Designing a minibinder against flagellar FliJ

The target is the flagellar protein FliJ from Marinagarivorans, and the binder is a 93-residue miniprotein. All structures and outcomes here are model predictions, and none comes from an experiment.

Target sequence: MSDKTKRMSLILELAEKDVESAANTFADAKARLASERHKLDDILNYLNDYAAANEAGNLRLSSEQLMRQRAFVGQLSQAQSQQRLLIAQNERDVEHKKSLWQKAHLKQRAMQDLVKRMSDEAQAQADKKEEKLLDEWAQQQFVRSESHAKLH

Starting design: DDEEEIIEKLLEIFVDVIERALDAIDDDGDGDDSEESEQEFLEEALKELKKRFRKVLKKADPELKEVVAEQIEALIEWVTEVLKALFEEDDDD

The two are predicted to dock like this:
Amino acid sequence: MSDKTKRMSLILELAEKDVESAANTFADAKARLASERHKLDDILNYLNDYAAANEAGNLRLSSEQLMRQRAFVGQLSQAQSQQRLLIAQNERDVEHKKSLWQKAHLKQRAMQDLVKRMSDEAQAQADKKEEKLLDEWAQQQFVRSESHAKLH
Amino acid sequence: DDEEEIIEKLLEIFVDVIERALDAIDDDGDGDDSEESEQEFLEEALKELKKRFRKVLKKADPELKEVVAEQIEALIEWVTEVLKALFEEDDDD
Repeated sequence: MSDKTKRMSLILELAEKDVESAANTFADAKARLASERHKLDDILNYLNDYAAANEAGNLRLSSEQLMRQRAFVGQLSQAQSQQRLLIAQNERDVEHKKSLWQKAHLKQRAMQDLVKRMSDEAQAQADKKEEKLLDEWAQQQFVRSESHAKLH
Repeated sequence: DDEEEIIEKLLEIFVDVIERALDAIDDDGDGDDSEESEQEFLEEALKELKKRFRKVLKKADPELKEVVAEQIEALIEWVTEVLKALFEEDDDD
């Protein structure tokens, strides 16, 4: 029959691996969100630069140049909308991964506490058994010593 | 931190209940129908856990009740997995 402490220690090892895996997926999700936010910042900078140039009164534009300008701004505006949707999706994924990581960590703590209590109790029982054996040995030596003295 | 104090209490309850269940499993002398005996131990452990967890949730500050309920749910799910692992033998083992 397997030692209960050894079985719980194995489950703790599995819980530790789950925490590491969940931490890695959480970190990856955070990094991806940060990357997507940087892309949005780039899009916004282009739009702001374009708006500032227009307000400053650029030199006269041909009809062809004006149409290209409007098409470009439209493409950036559509990219901004799409990027904001992607960011929202990634934000939900980050929160989901955070929840999974927190649950894994709670399970690890539960198993750590269980294994520690079981280990401490096993050690205390071993110490008590050793102390009892030493007391029995000492008592046996005392009885032998008393018997010798009585023969004298 | 009130939240950490509650977590520590929940973990203490978890350990107490699981340790008692493990001790009960060692008395497997009447195991001619061990699947029913395992289910009885599992059900009793879950009942005791839910009873003690409910008391902790009832005493929790209103601001913390949702968080505490989530922690309780996670621990109950985990206890179920832990106890099932103890009763079911792995073929690789």

Two binder helices lie against the target's helices. On helix 1, L11, F14, V15, I18 and L22 cover the target's stretch from R109 to M118, while E4, D16, E19 and D26 form salt bridges with target R109, R117 and K4. On helix 3, Q71 and L75 meet target L106, W78 sits among target I11, K107 and M111, and V82 and L86 reach target M8. Each round edits the best design so far and is compared with it.

Round 1. V15Y/D23N/L86M makes predicted binding far weaker, with no reliable placement of the binder. V15 had rested against target D113, L114 and R117, L86 against target R7 and M8, and D23 had no lasting contact. Tyrosine may be too bulky at 15, though that swap is not isolated.

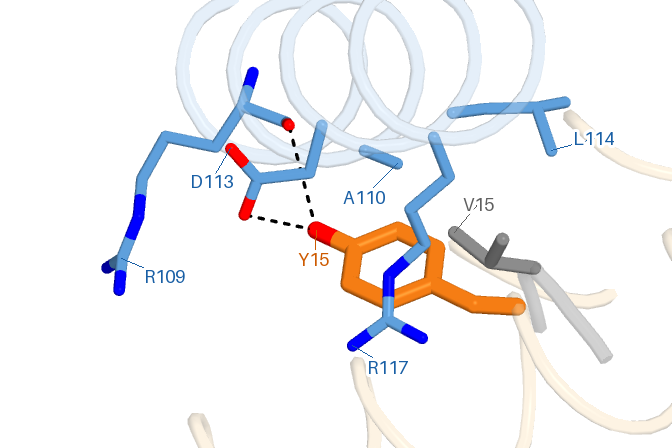
V15Y near target R109, A110, D113, L114 and R117, with the old side chain gray, the new one orange and target residues blue. The close-ups each come from a single predicted structure, whose polar contacts are dashed; some don't hold up in repeat predictions, and the text doesn't count them.

Round 2. F14I/W78Y/L86Y brings a large predicted loss, and the binder's position becomes uncertain. F14 had covered target A110 and M111, W78 had also touched M111, and L86 had met M8. Reshaping all these side chains together plausibly spoils the hydrophobic fit.

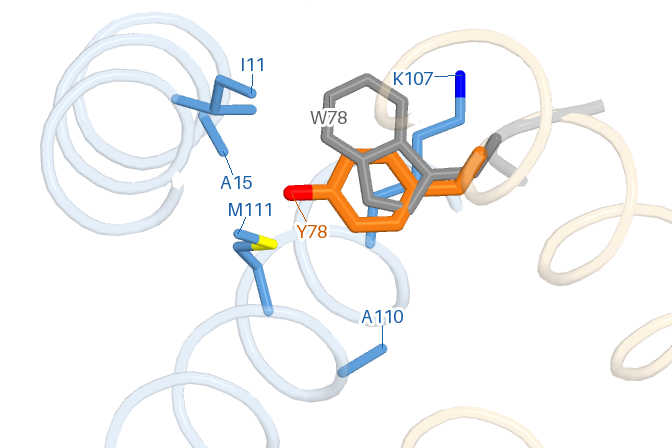
W78Y with target I11, A15, K107, A110 and M111.

Round 3. D26E/A74P/L75M underperforms badly in silico. The binder shifts: E26 still touches target K4 but has no salt bridge, M75 leaves target L106, and binder E4 and L11 lose target R109. Proline replaces an alanine that only grazed the target and may distort helix 3, making it a suspect. The starting design stays.

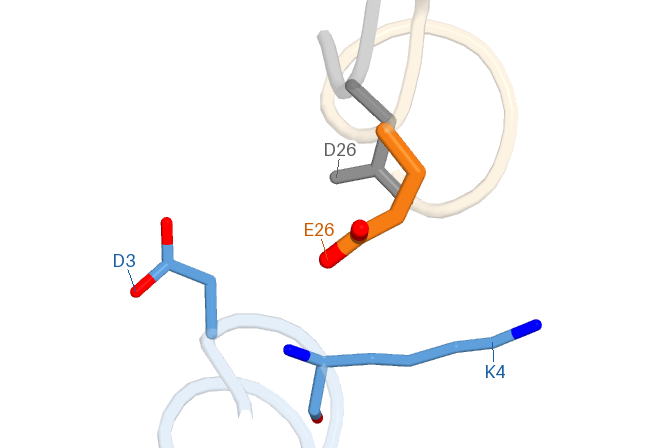
D26E with target D3 and K4, the old binder laid onto the new pose.

Round 4. With E8Q/L11I/E19V, predicted binding is stronger. E8 had only brushed target R109, whereas Q8 hydrogen-bonds to both R109 and D113, as a neutral amide can. Binder I11 keeps leucine's contacts with target R109 and A110 and adds L106 and D113. V19 gives up a salt bridge to target R117 but removes a negative charge near target E121. Any of these could contribute, and all three swaps are carried forward.

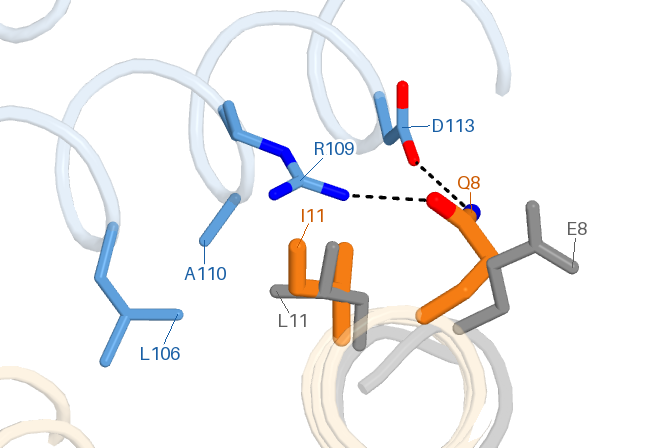
L11I and E8Q with target L106, R109, A110 and D113.

Round 5. Q8R/Q71R leaves predicted binding about the same and is not kept. R8 loses glutamine's hydrogen bonds to target R109 and D113, while R71 still leans on target L106. Binder E70 gains contacts with target S99 and K103, so either these compensate or the lost bonds matter little.

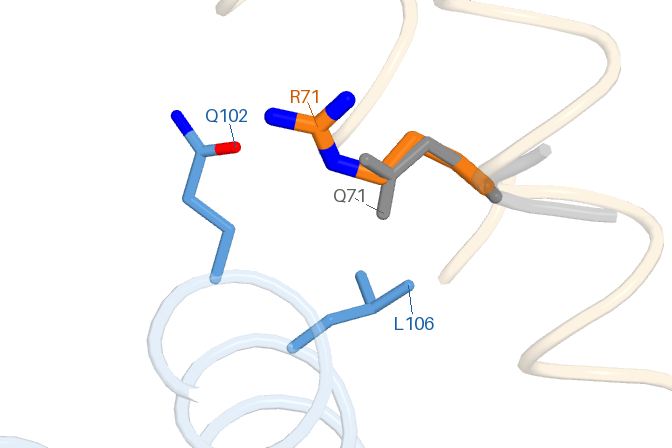
Q71R with target Q102 and L106.

Round 6. A74Q/D90N performs much the same in silico and is set aside. Q74 settles against target K103, which alanine only grazed, and N90 stays at the fringe near target R7, as aspartate did. Reaching K103 alone seems to add little.

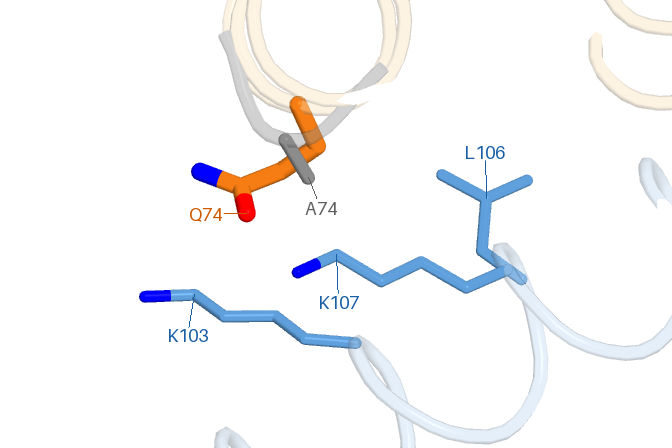
A74Q with target K103, L106 and K107.

Round 7. D16E/W78F/A85I yields no clear predicted change, so it is dropped. E16 loses the salt bridge to target R117. F78 retains tryptophan's contacts with target I11, K107 and M111, suggesting that a smaller aromatic ring suffices. I85 touches target I11 as alanine did, but loses a backbone hydrogen bond to target R7.

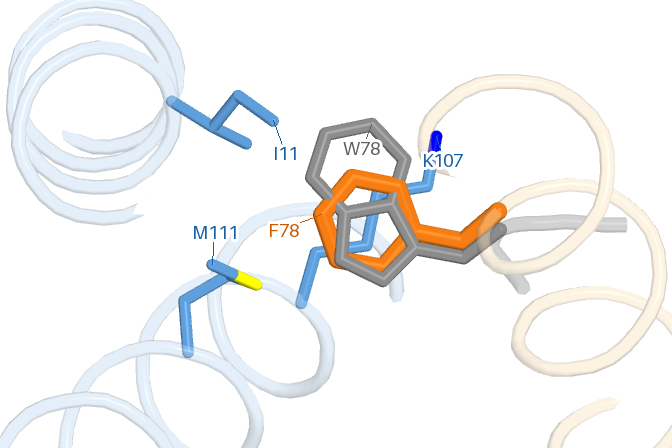
W78F with target I11, K107 and M111.

Round 8. After I7F/L22I/E88M, expected binding is essentially unchanged, and the swaps are not kept. F7 rests on target L106, which isoleucine only skimmed. I22 holds target M118 but releases K4, and M88 loses a backbone hydrogen bond to target R7. These changes may cancel, or each may be minor.

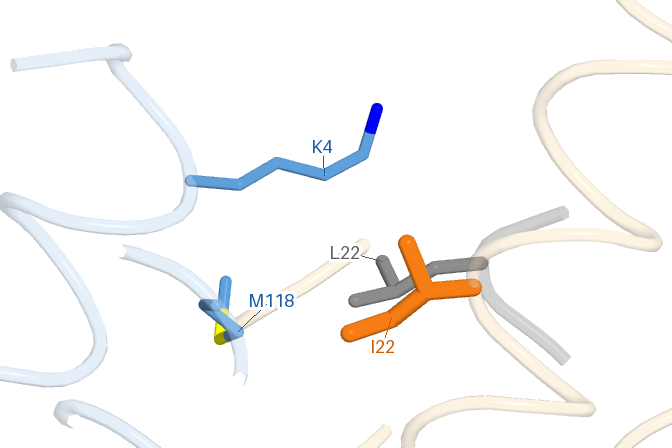
L22I with target K4 and M118.

Round 9. F14L/L86M is expected to be a weaker binder and is discarded. L14 no longer reaches target A110, and binder W78 gains that contact while losing target I11. M86 preserves leucine's contacts with target K4, R7 and M8. The likelier cause is therefore removal of the ring at 14, which would also fit round 2.

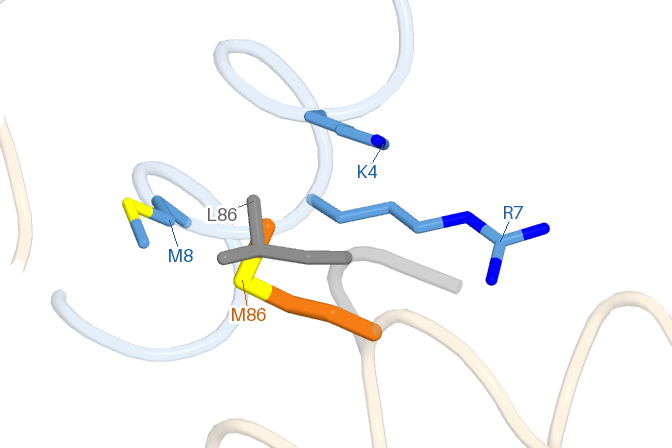
L86M with target K4, R7 and M8.

Round 10. I25K/L86V/E88D gives neither a predicted gain nor a loss, and is left behind. K25 loses a faint contact with target K4. The shorter V86 keeps only target M8, and D88 loses the backbone hydrogen bond to target R7. This end of the interface appears forgiving as long as M8 stays covered.

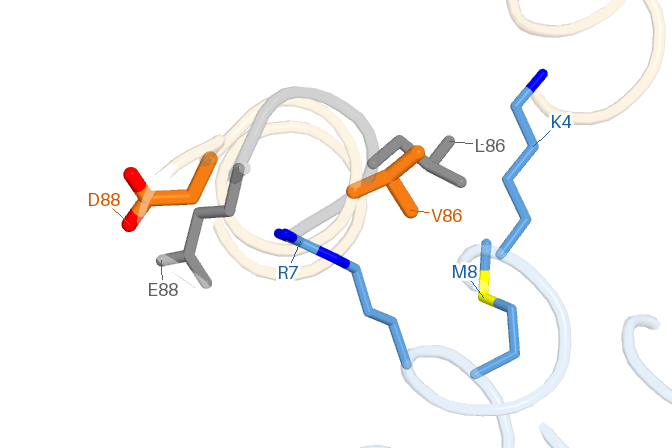
L86V and E88D with target K4, R7 and M8.

Round 11. V82M/A85W is expected to bind about as well as the best design so far, which stays. M82 meets target M8 just as valine did. W85 spreads across target R7, L10 and I11 but loses alanine's backbone hydrogen bond to R7. There seems to be room for bulk here, with little reward for it.

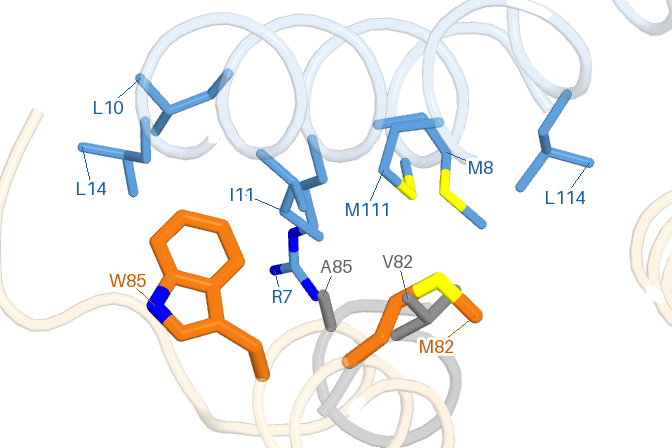
A85W and V82M with target R7, M8, L10, I11, L14, M111 and L114.

Round 12. I18L/E88S/D90E makes no real difference in silico and is not adopted. L18 takes over isoleucine's hydrophobic contact with target L114. S88 loses the backbone hydrogen bond to target R7, which again looks dispensable, and E90 remains peripheral.

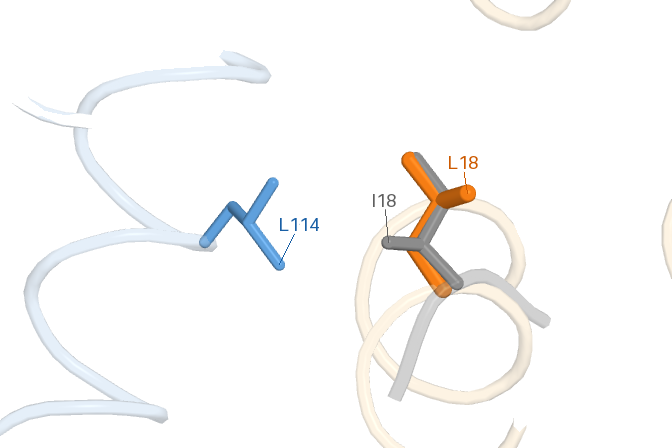
I18L with target L114.

Round 13. For E4W/V15E/D16E, predicted binding is much weaker, and no dependable complex emerges. D16E was tolerated in round 7, which points toward the other swaps. W4 cannot form the salt bridge to target R109, and E15 would put a charge where valine lay against target L114 and the acidic D113. Either could be costly, so the design is rejected.

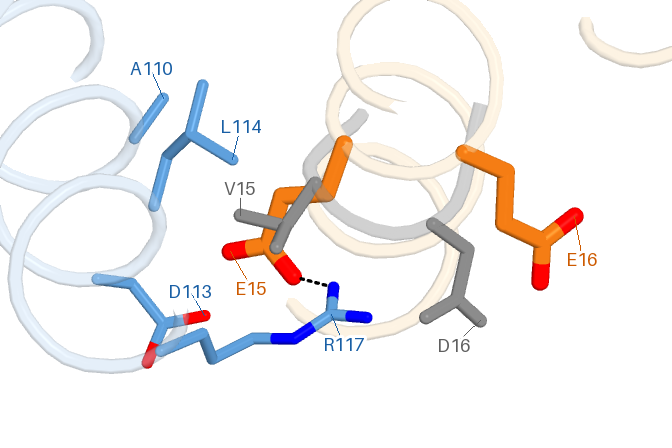
V15E and D16E with target A110, D113, L114 and R117.

Round 14. I7T/A74I outperforms the best design so far in silico, and both swaps are carried forward. T7, like isoleucine, only skims target L106 and R109. I74 nestles against target K103, L106 and K107, all of which alanine merely grazed. Binder W78 also regains a hydrogen bond to the K107 backbone, and V82 reaches target M111. A branched hydrophobe probably suits the leucine and the lysines' carbon chains better than glutamine did, although a role for T7 cannot be excluded.

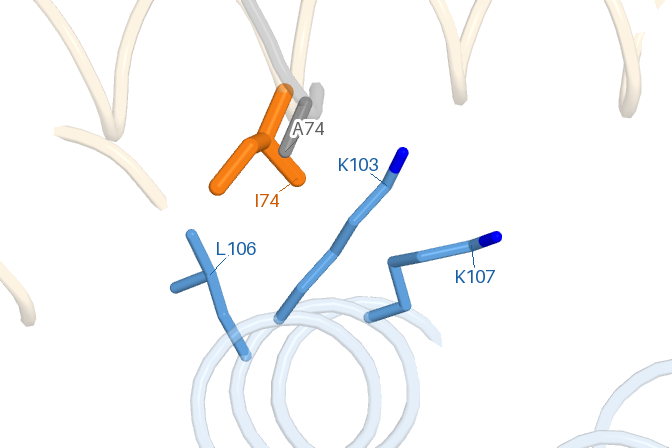
A74I with target K103, L106 and K107.

Round 15. D1M/A85I leaves expected binding level and is not kept. Position 1 lies in a loop, without a lasting target contact before or after. I85 sits more firmly on target I11 than alanine does, apparently to little effect.

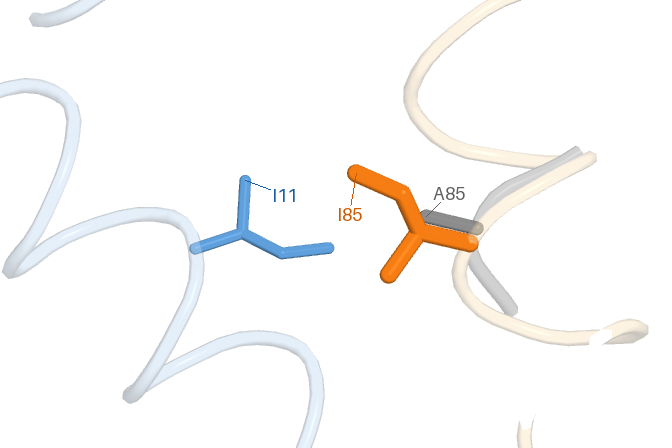
A85I with target I11.

Round 16. W78F/L86I performs comparably in silico and is passed over. F78 keeps target I11, K107 and M111 but cannot donate tryptophan's hydrogen bond to the K107 backbone. I86 stays on target M8 and loses K4. As in round 7, the aromatic packing seems to be enough.

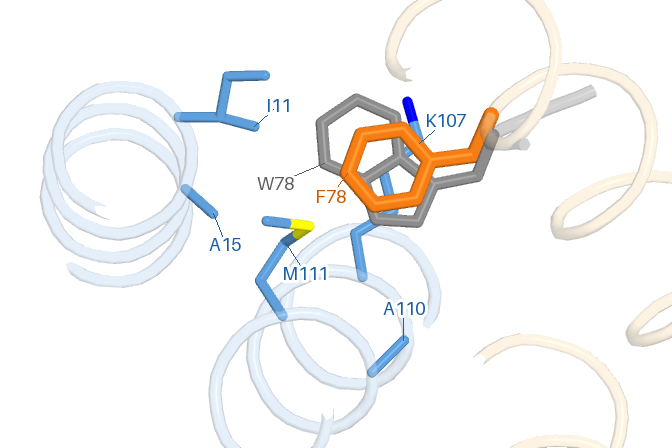
W78F with target I11, A15, K107, A110 and M111.

Round 17. Predicted binding holds steady with I18V/Q71K, which is also set aside. V18 still meets target L114, and K71 meets target L106 as glutamine and arginine did, presumably through its carbon chain.

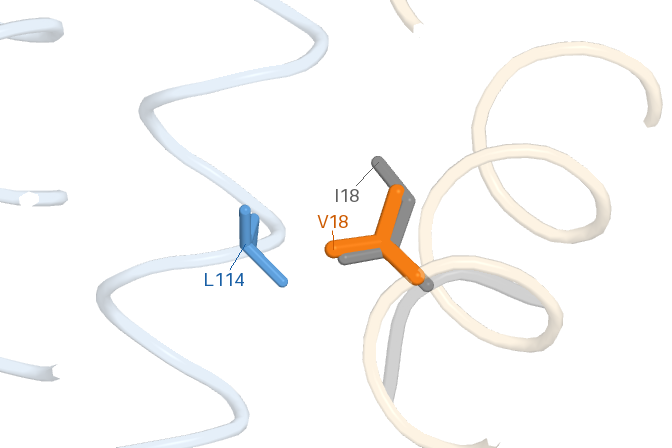
I18V with target L114.

Round 18. D61K/A85I/E89A produces no appreciable predicted change and is not retained. Loop position 61 has no persistent target contact either way, and I85 again rests on target I11. A89 still touches target R7 without glutamate's salt bridge, suggesting that this charge pair contributes little.

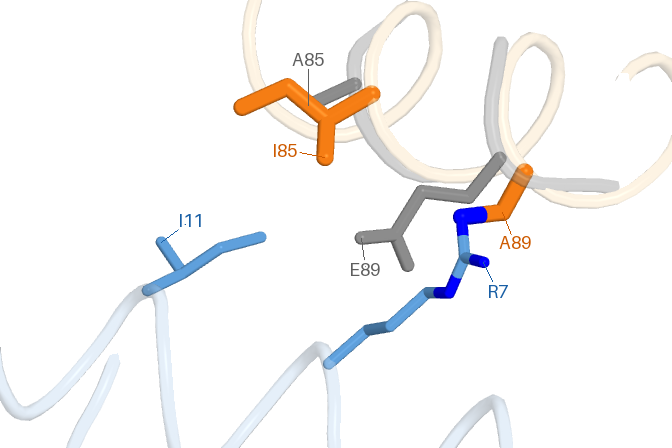
E89A and A85I with target R7 and I11.

The best design overall comes from round 14 and carries I7T/E8Q/L11I/E19V/A74I. It is expected to be a stronger binder than the start, and its interface is modelled with confidence.

Final design: DDEEEITQKLIEIFVDVIVRALDAIDDDGDGDDSEESEQEFLEEALKELKKRFRKVLKKADPELKEVVAEQIEILIEWVTEVLKALFEEDDDD

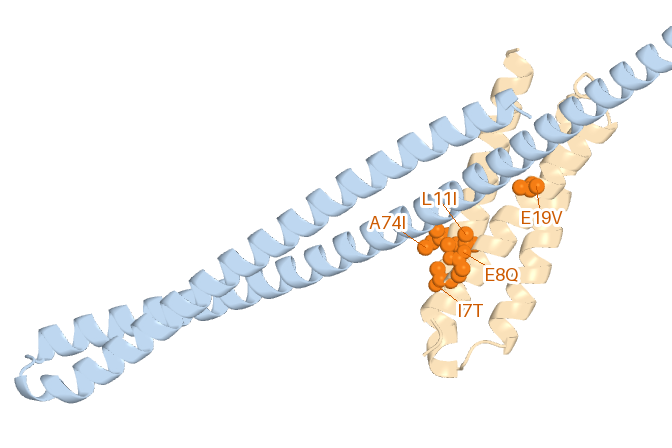
The final complex, with the target pale blue, the binder pale orange and side chains that differ from the start as orange spheres.

The predictions favor a hydrophobic face across both binder helices. On helix 1, that means isoleucine at 11 against target L106 and A110, phenylalanine at 14 over A110, valine at 15 beside L114, and aliphatic residues at 18 and 22 for L114 and M118. On helix 3, they favor isoleucine at 74 among target K103, L106 and K107, leucine at 75, tryptophan or phenylalanine at 78, and aliphatic side chains at 82 and 86 for target M8.

At the rim, the favored design keeps acids at binder positions 4 and 26 for target R109 and K4, glutamine at 8, and no charge at 19 near target E121. Positions 71, 85 and 88 to 90 look permissive. The predictions argue against removing the ring at 14, placing bulk or charge at 15, and putting proline at 74, though each of these was tried only alongside other swaps.